The target is a bacterial VCBS repeat-containing protein, or possibly one domain of it. Its sequence is: MFSLGIDRALWHIWQEKPHAGPWSSWASLGGVLTSSPSSVDNSDGRLEVFARGTDNALWHIWQDKPHAGPWSSWTSLGGGITSDPAVFDNSDGRPEVFARGTDNALWHIWQEEPHAAPWSGWASLGGQITSDP

The site is a group of strands and their flanking loops, approached by two helices and nearby loops of an 84-residue minibinder. The starting design is: SIEAIIEKAFEEYKKNENNPHRISVFVKVAIKYFEQLGLKILSISEVLRMKKRMYDLYKKYDPDESRPLSFEEFRKIMREIISQ

This is the structural model for those sequences.
């Protein structure tokens, strides 16, 4: 479970055992976030979290190993977004993130292959996004 | 016309027929044409719900992602999406 703290950092809490057992204490993963976080379970079991930074770009952080830390450093994926990001887990294991751009259209960026570092460039899908429910 | 827009979308889908991420190609192309088909893109959550629906519809015709859709299969999915 992930949340934005009053210090504007990403905070998380987890169960010590899958589907059972006590929850951990809240722990900081750092960052200075300007949006709600959006998280995905990668198909290999690594958690990954996306949020907007102070530069209005999309940033992300991920676990380096399946079901375990350590977490990476915060890394920019660029862009200029004006909404909370929303990550979608494609059935082929490639995360895809949607957000409103500065033109109020729908934009997206995706990982080109499962578990691989290369991300696409930002691309517009059009539209006029007036709200994020 | 709606049929003409679907034909144009199919041609774009076919141009990517060698991409092994077949459902992702379909969904990307479909969303690109939503507004021309009369579907307004007003919220990200609506787009994500439609993306999930498109995945489910695609799997009805090609559950193994083993081949490109035919035009008639593509057209049927697109018309179901429009008719929601």
């Amino acid at each position: 479970m992930f949340s934005l703290g009053i210090d504007r950092a990403l905070w998380h809490i987890w169960q010590e055992k899958p589907h059972a057992g006590p929850w951990s204490s809240w722990a900081s993963l750092g960052g200075v976030l300007t949006s709600s976080p959006s998280s995905v379970d990668n198909s290999d079991g690594r958690l990954e979290v996306f949020a907007r930074g102070t530069d209005n770009a999309l940033w992300h952080i991920w676990q380096d190993k399946p079901h375990a830390g350590p977490w990476s450093s915060w890394t920019s994926l660029g862009g200029g977004i004006t909404s909370d990001p929303a990550v979608f887990d494609n059935s082929d294991g490639r995360p895809e993130v949607f957000a409103r751009g500065t033109d109020n259209a729908l934009w997206h960026i995706w990982q080109e292959e499962p578990h691989a570092a290369p991300w696409s460039g930002w691309a517009s899908l059009g539209g006029q996004i007036t709200s994020d429910p | 016309s709606i049929e003409a827009i679907i034909e144009k979308a199919f041609e774009e889908y076919k141009k990517n027929e060698n991409n092994p991420h077949r459902i992702s190609v379909f969904v990307k192309v479909a969303i690109k044409y939503f507004e021309q088909l009369g579907l307004k893109i007003l919220s990200i959550s609506e787009v994500l719900r439609m993306k999930k629906r498109m995945y489910d519809l695609y799997k009805k015709y090609d559950p193994d992602e083993s081949r490109p859709l035919s035009f008639e299969e593509f057209r049927k999915i697109m018309r179901e999406i429009i008719s929601q």

All structures and binding outcomes here are computed predictions, with none measured experimentally. Each round makes substitutions in the parent sequence, the best design so far, and is compared with it. Substituted positions belong to the binder, and the residues they contact belong to the target.

Round 1 makes K51A in helix 3. Lys51 lies against Phe88 and Phe98, hydrogen-bonds to Asn90 and forms a salt bridge with Glu96. Predicted affinity for the target improves. Ala51 makes no steady contact, but the binder shifts, bringing its Ile23 onto Phe88 and its Ser24 and Val27 onto Phe98, while its His21 loses contacts with Asp92 and Arg94. Removing the long side chain probably lets helix 2 settle on the aromatic rings. K51A is carried forward.

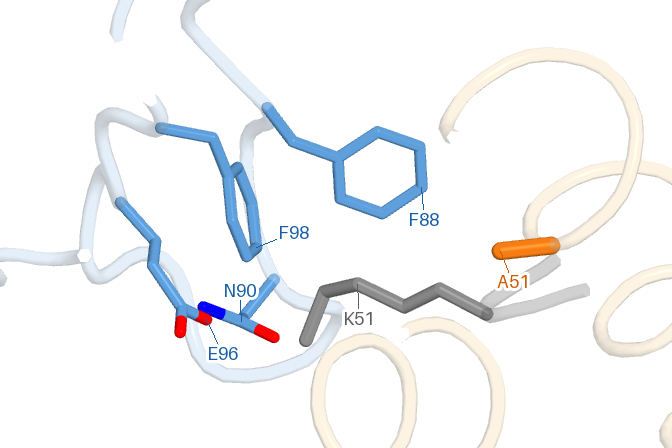
K51A beside target Phe88, Asn90, Glu96 and Phe98, with the old side chain in gray, the new one in orange and target residues in blue. Dashes in these pictures mark polar contacts in a single prediction; some don't hold up in repeat predictions, and the text doesn't count them.

Round 2 tests L42T/I44A. The backbone of loop residue Leu42 hydrogen-bonds to Ser131, and Ile44 in helix 3 rests against Arg100, Leu106 and Ile129. The variant is predicted to be a far weaker binder than the parent sequence. It cannot be placed reliably on the target. Loss of the hydrophobic bulk of Ile44 is a plausible cause, although L42T may contribute.

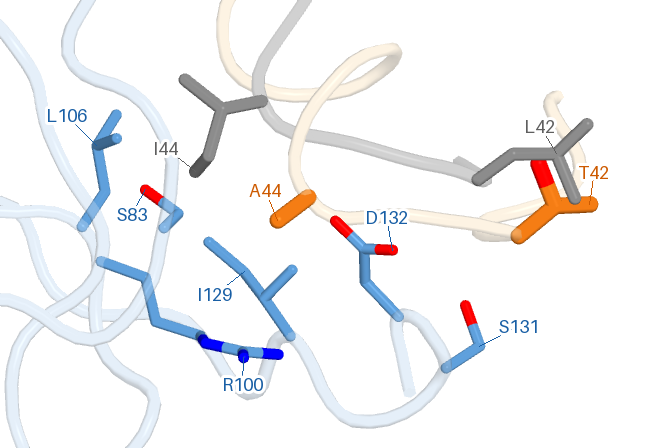
L42T/I44A with target Arg100, Leu106, Ile129 and Ser131.

Round 3 introduces S24Y/K28R in helix 2, where Ser24 contacts Phe98 and Lys28 only grazes Leu125. The complex is expected to form less readily. Tyr24 hydrogen-bonds to Asn90 and the Arg94 backbone, and Arg28 reaches His108 and Leu125. However, the pose shifts, and binder Ile23 and Val27 lose their hydrophobic contacts. The larger side chains may displace the helix at a cost that the new bonds do not repay.

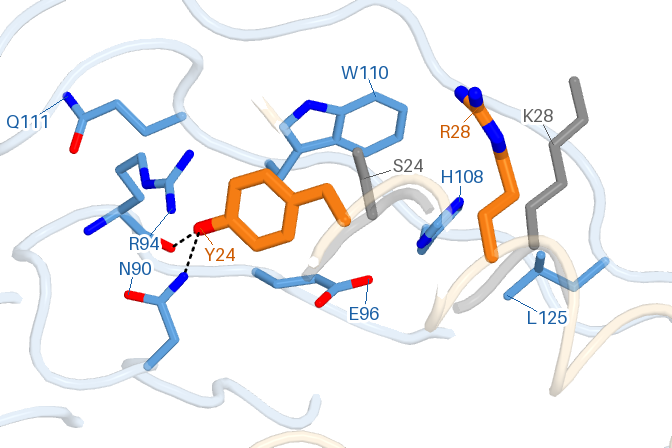
S24Y/K28R near target Asn90, Arg94, Glu96, His108 and Leu125, with the old binder laid onto the new pose.

Round 4 makes S43F/L48V. Ser43, in the loop before helix 3, brushes Ile129, Ser131 and Asp132, while Leu48 sits against Phe98. In the model, the variant binds more weakly than the parent sequence. Phe43 lies along Thr130 to Pro133, but Val48 scarcely reaches Ala86 and Phe98, and the shifted helix 2 loses contacts with both phenylalanines. Reduced coverage of these rings may outweigh the gain in the loop.

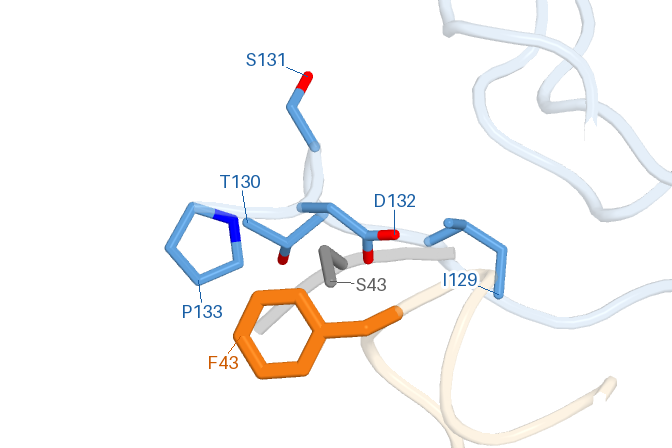
S43F with target residues Ile129 to Pro133.

Round 5 tests V27K/Y55E. Val27 in helix 2 contacts Phe98 and Leu125, and Tyr55 in helix 3 lightly touches Phe88 and Ser91. Predicted target engagement is greatly improved. In a shifted pose, Lys27 lies against Phe88, hydrogen-bonds to Asn90 and forms a salt bridge with Glu96, much as Lys51 originally did. Glu55 contacts Phe88 and hydrogen-bonds to the side chain and backbone of Ser91, and binder His21 regains its bonds to Asp92 and Glu113. Lysine seems well suited here, offering a nonpolar stem to the ring and a positive tip to the acid, although the two substitutions cannot be credited separately. Both join the parent sequence.

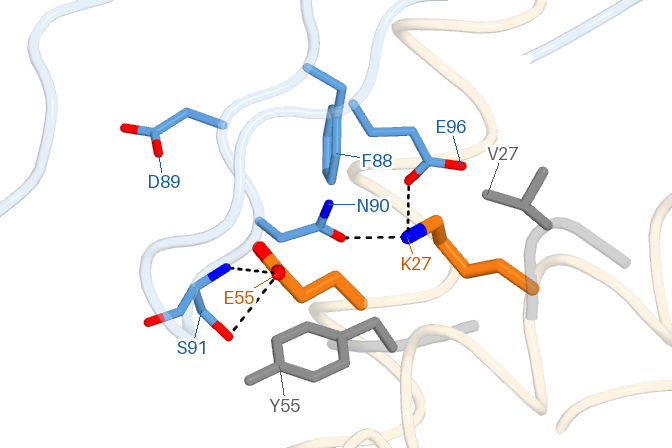
V27K/Y55E with target Phe88, Asn90, Ser91 and Glu96, with the old binder laid onto the new pose.

Round 6 introduces K27G/L48F. Lys27 engages Phe88, Asn90 and Glu96, and Leu48 now rests on Ala86 and Phe88. With these substitutions, the prediction is a severe impairment of binding. No dependable arrangement of the complex emerges. Glycine removes the lysine's interactions and tends to destabilize helices, while phenylalanine may be too large for position 48. Either could be responsible.

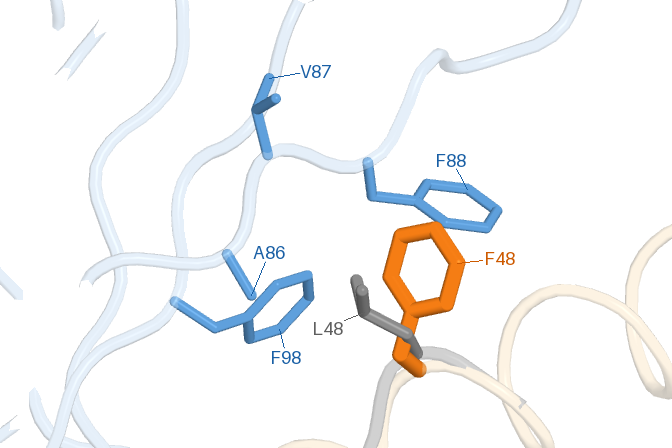
L48F with target Ala86, Val87, Phe88 and Phe98.

Round 7 makes I41V/A51K. Loop residue Ile41 has marginal contact with Gln128 and Ile129, and Ala51 now sits against Phe88. Computed affinity falls sharply, and the binder's placement becomes uncertain. A restored Lys51 may crowd Phe88 and compete with Lys27 for Asn90 and Glu96, although an effect of I41V is not excluded.

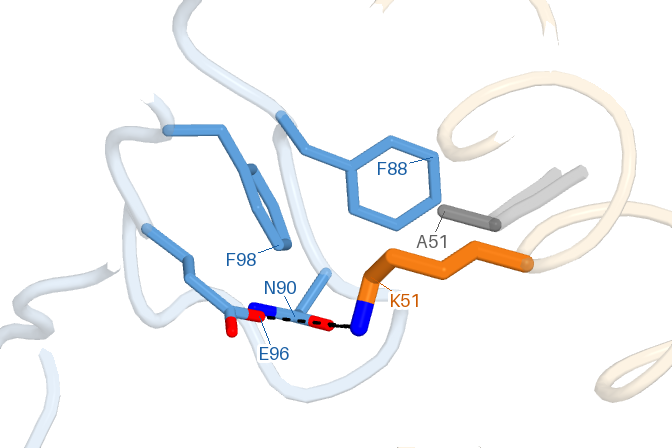
A51K with target Phe88, Asn90, Glu96 and Phe98.

Round 8 tests S70T, at a loop position with no steady target contact. The variant is predicted to be a roughly equivalent binder. Thr70 also stays clear of the target, as expected for a conservative change outside the interface. The parent sequence is retained.

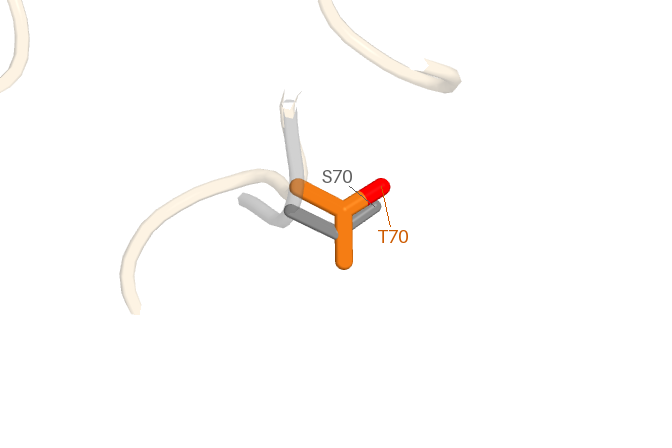
S70T, with no target residue close enough to be drawn.

Round 9 introduces H21Q/K27Y. Loop residue His21 hydrogen-bonds to Asp92, Arg94 and Glu113, and Lys27 holds Phe88, Asn90 and Glu96. The modelled complex forms far less readily. Gln21 still touches Arg94 but hydrogen-bonds only to the Glu112 backbone. Tyr27 hydrogen-bonds to Glu96 but offers no charge and loses Phe88 and Asn90. Weakening two polar anchors together probably explains the decline.

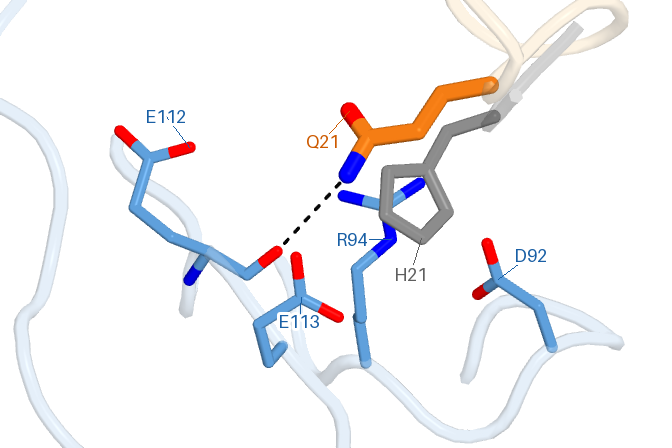
H21Q with target Asp92, Arg94, Glu112 and Glu113.

Round 10 makes L42Q/I44F. Leu42 pairs its backbone with those of Thr130 and Ser131, while Ile44 contacts Ala99, Ile129 and Asp132 and bonds to Asp132 through its backbone. The variant is expected to bind much more weakly than the parent sequence. Gln42 keeps the pairing with Thr130 only. Phe44 spreads across a wider patch, including Ala86, Phe98 and Leu106, but loses the Asp132 bond. The contacts do not clearly explain so large a drop, though the ring may fit poorly.

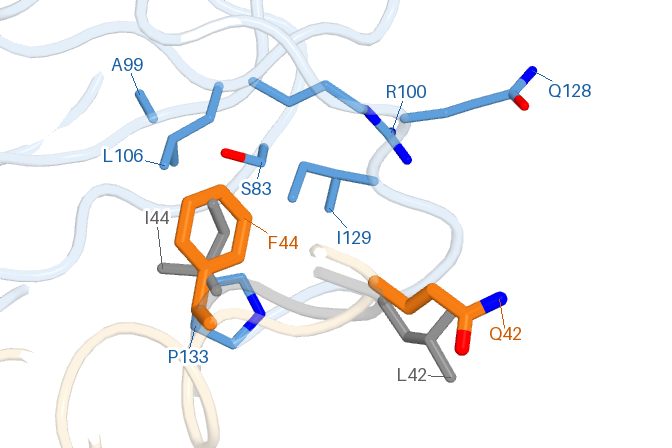
L42Q/I44F with target Ser83, Ala99, Arg100, Leu106 and Ile129.

Round 11 tests K27E/S43Q. Lys27 is salt-bridged to Glu96 and contacts Phe88 and Asn90, whereas Ser43 only skims Ile129, Ser131 and Asp132. Predicted target engagement is strongly reduced. Glu27 places a negative charge beside Glu96, Gln43 remains peripheral, and binder Leu42 loses its bonds to Ser131. Replacing attraction with repulsion is the likeliest cause.

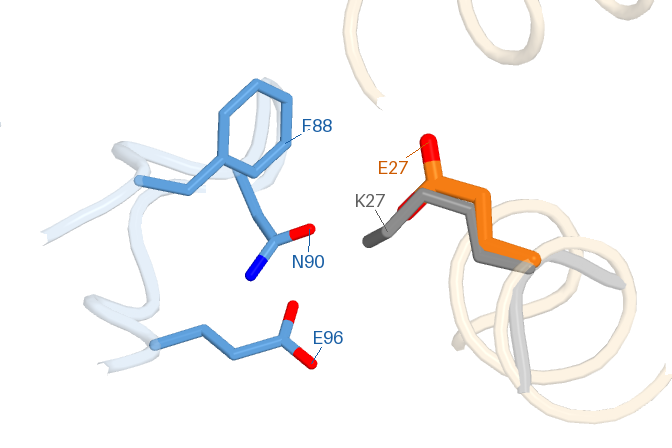
K27E with target Phe88, Asn90 and Glu96.

Round 12 introduces I23A/E35L in helix 2. Ile23 just reaches Ser91, and Glu35 has no steady contact in this pose. The computed verdict is an improvement in binding. Ala23 makes no lasting contact, while Leu35 settles against Leu106 and Gly127. Binder Ile31 gains Phe98, Ile41 gains Thr130 and Ser43 hydrogen-bonds to Asp132, although Leu42 loses its bonds to Ser131. Leucine probably suits this nonpolar patch better than a carboxylate does, but I23A may also help. Both are carried forward.

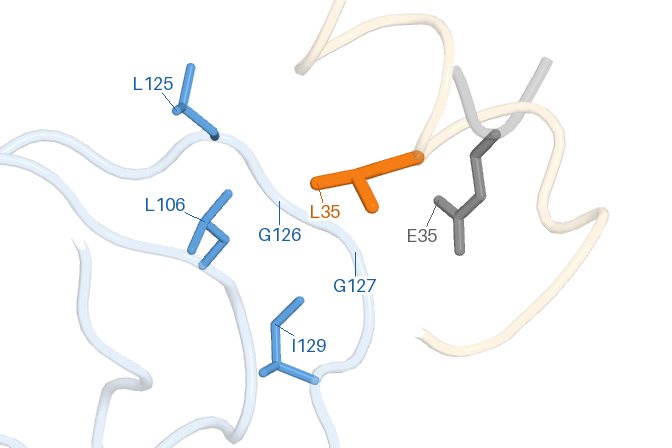
E35L with target Leu106, Leu125, Gly126, Gly127 and Ile129.

Round 13 makes L35K/I41E. Leu35 covers Leu106 and Gly127, and Ile41 lies against Thr130. Predicted affinity worsens markedly. Lys35 leaves Leu106 and only brushes Gly126 and Gly127, while Glu41 contacts Gln128 and Thr130. Charged side chains appear to be poor replacements for hydrophobic ones along this edge of the site.

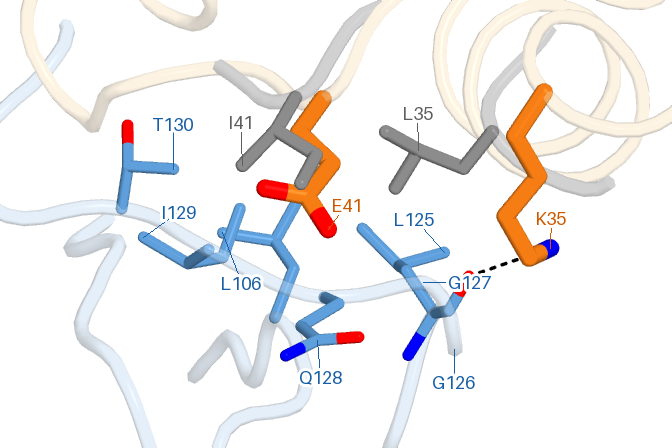
L35K/I41E with target Leu106 and residues Leu125 to Thr130.

Round 14 tests S45K in helix 3, where Ser45 hydrogen-bonds to Asp132 through both side chain and backbone. In the model, the variant binds about as well as the parent sequence, which is retained. Lys45 keeps the backbone bond and lies against Asp132 without forming a salt bridge. The serine hydroxyl therefore seems dispensable.

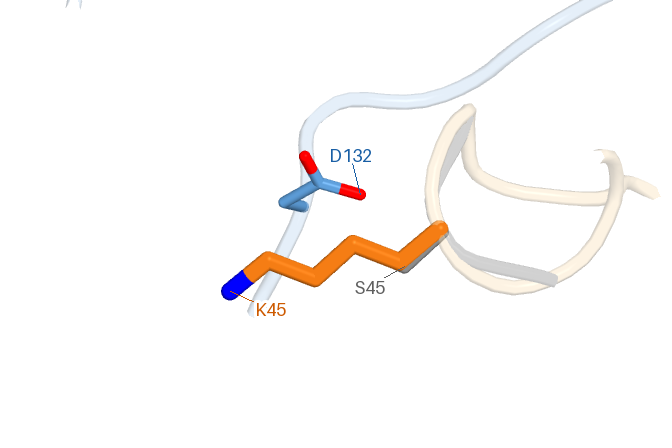
S45K with target Asp132.

Round 15 introduces S45K/E55R. Ser45 bonds to Asp132, and Glu55 contacts Phe88 and hydrogen-bonds to Ser91. The complex is predicted to form about as readily as before. Lys45 behaves as it does alone. Arg55 stays against Phe88 and Ser91 but bonds to the Asp89 backbone instead, while binder Glu65 gains a bond to Ser91 and Lys27 loses its bond to Asn90. Position 55 apparently does not require a negative charge. Neither substitution is kept.

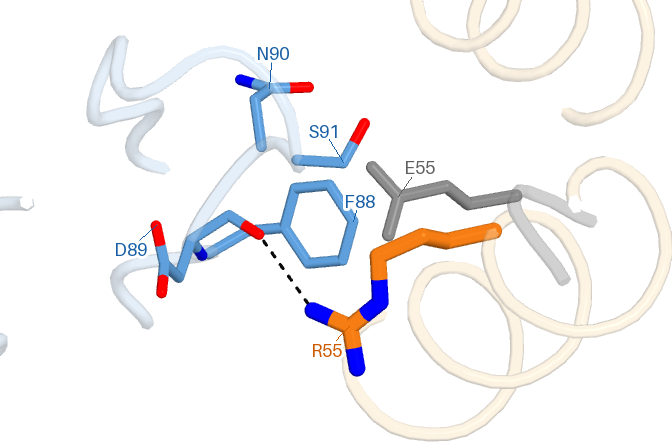
E55R with target Phe88, Asp89, Asn90 and Ser91.

Round 16 makes P20R/S45K. Loop residue Pro20 has no steady target contact, and Ser45 bonds to Asp132. The variant and the parent sequence are expected to bind about equally. Arg20 forms a salt bridge with Glu113, and Lys45 again keeps the backbone bond. An ion pair between loops may be too exposed to water to add much. The parent sequence is unchanged.

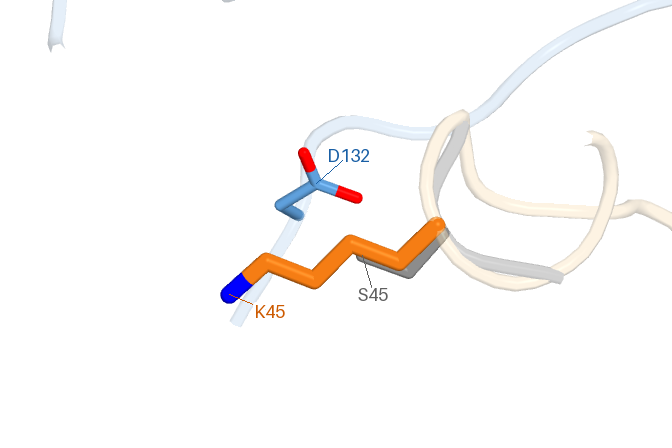
S45K with target Asp132.

Round 17 tests K52A/E55K in helix 3. Both original residues lie against Phe88, and Glu55 also hydrogen-bonds to Ser91. Predicted target engagement is reduced. Ala52 hardly reaches Phe88, whereas Lys55 keeps that contact and bonds to Ser91 and the Asp89 backbone. Since arginine is tolerated at position 55, lost coverage of Phe88 by Lys52 is the more likely cause, although it is not tested alone.

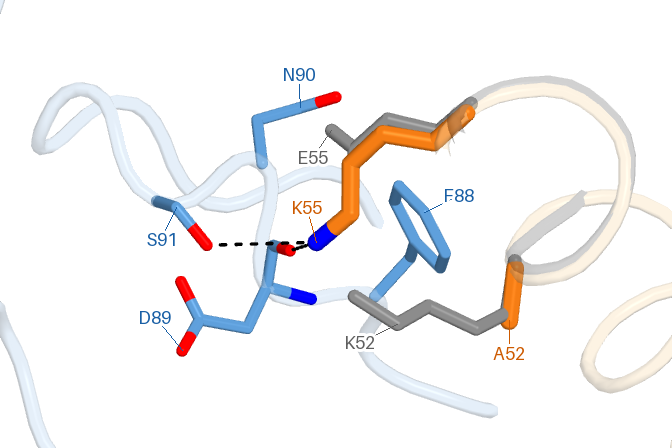
K52A/E55K with target Phe88, Asp89, Asn90 and Ser91.

The best design is the round 12 variant, carrying I23A/V27K/E35L/K51A/Y55E. Its interface is modelled with confidence, and it is predicted to bind far better than the starting design. Its sequence is: SIEAIIEKAFEEYKKNENNPHRASVFKKVAIKYFLQLGLKILSISEVLRMAKRMEDLYKKYDPDESRPLSFEEFRKIMREIISQ

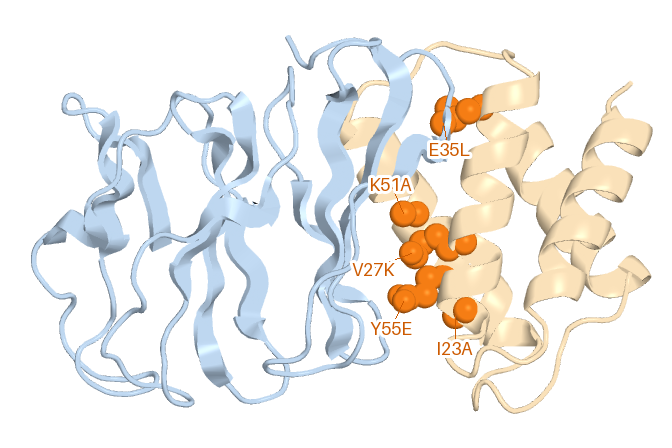
The final complex, with the target in pale blue, the binder in pale orange and side chains that differ from the start as orange spheres.

The predictions favor a binder that covers the target's exposed hydrophobic strands with well-fitted side chains. Target Phe88 and Phe98 are served by a small residue at binder position 51, leucine at 48, the stem of Lys52, and Ile31 and Val47. Aliphatic residues at 35 and 44 suit the adjoining surface around target Leu106 and Ile129, and the binder's Ile41 and Leu42 backbone meet target Thr130.

Among polar contacts, the models favor lysine at binder position 27, directed at target Asn90 and Glu96, and histidine at 21, facing Asp92, Arg94 and Glu113. Position 55 accepts glutamate or arginine, and the substitutions tried at 20, 45 and 70 make little predicted difference. The changes to avoid, inferred mostly from paired substitutions, are loss or reversal of the charge at 27, lysine at 51, charges at 35 and 41, added bulk at 24 and 28, alanine at 52, and side chains either smaller or larger than the originals at 44 and 48.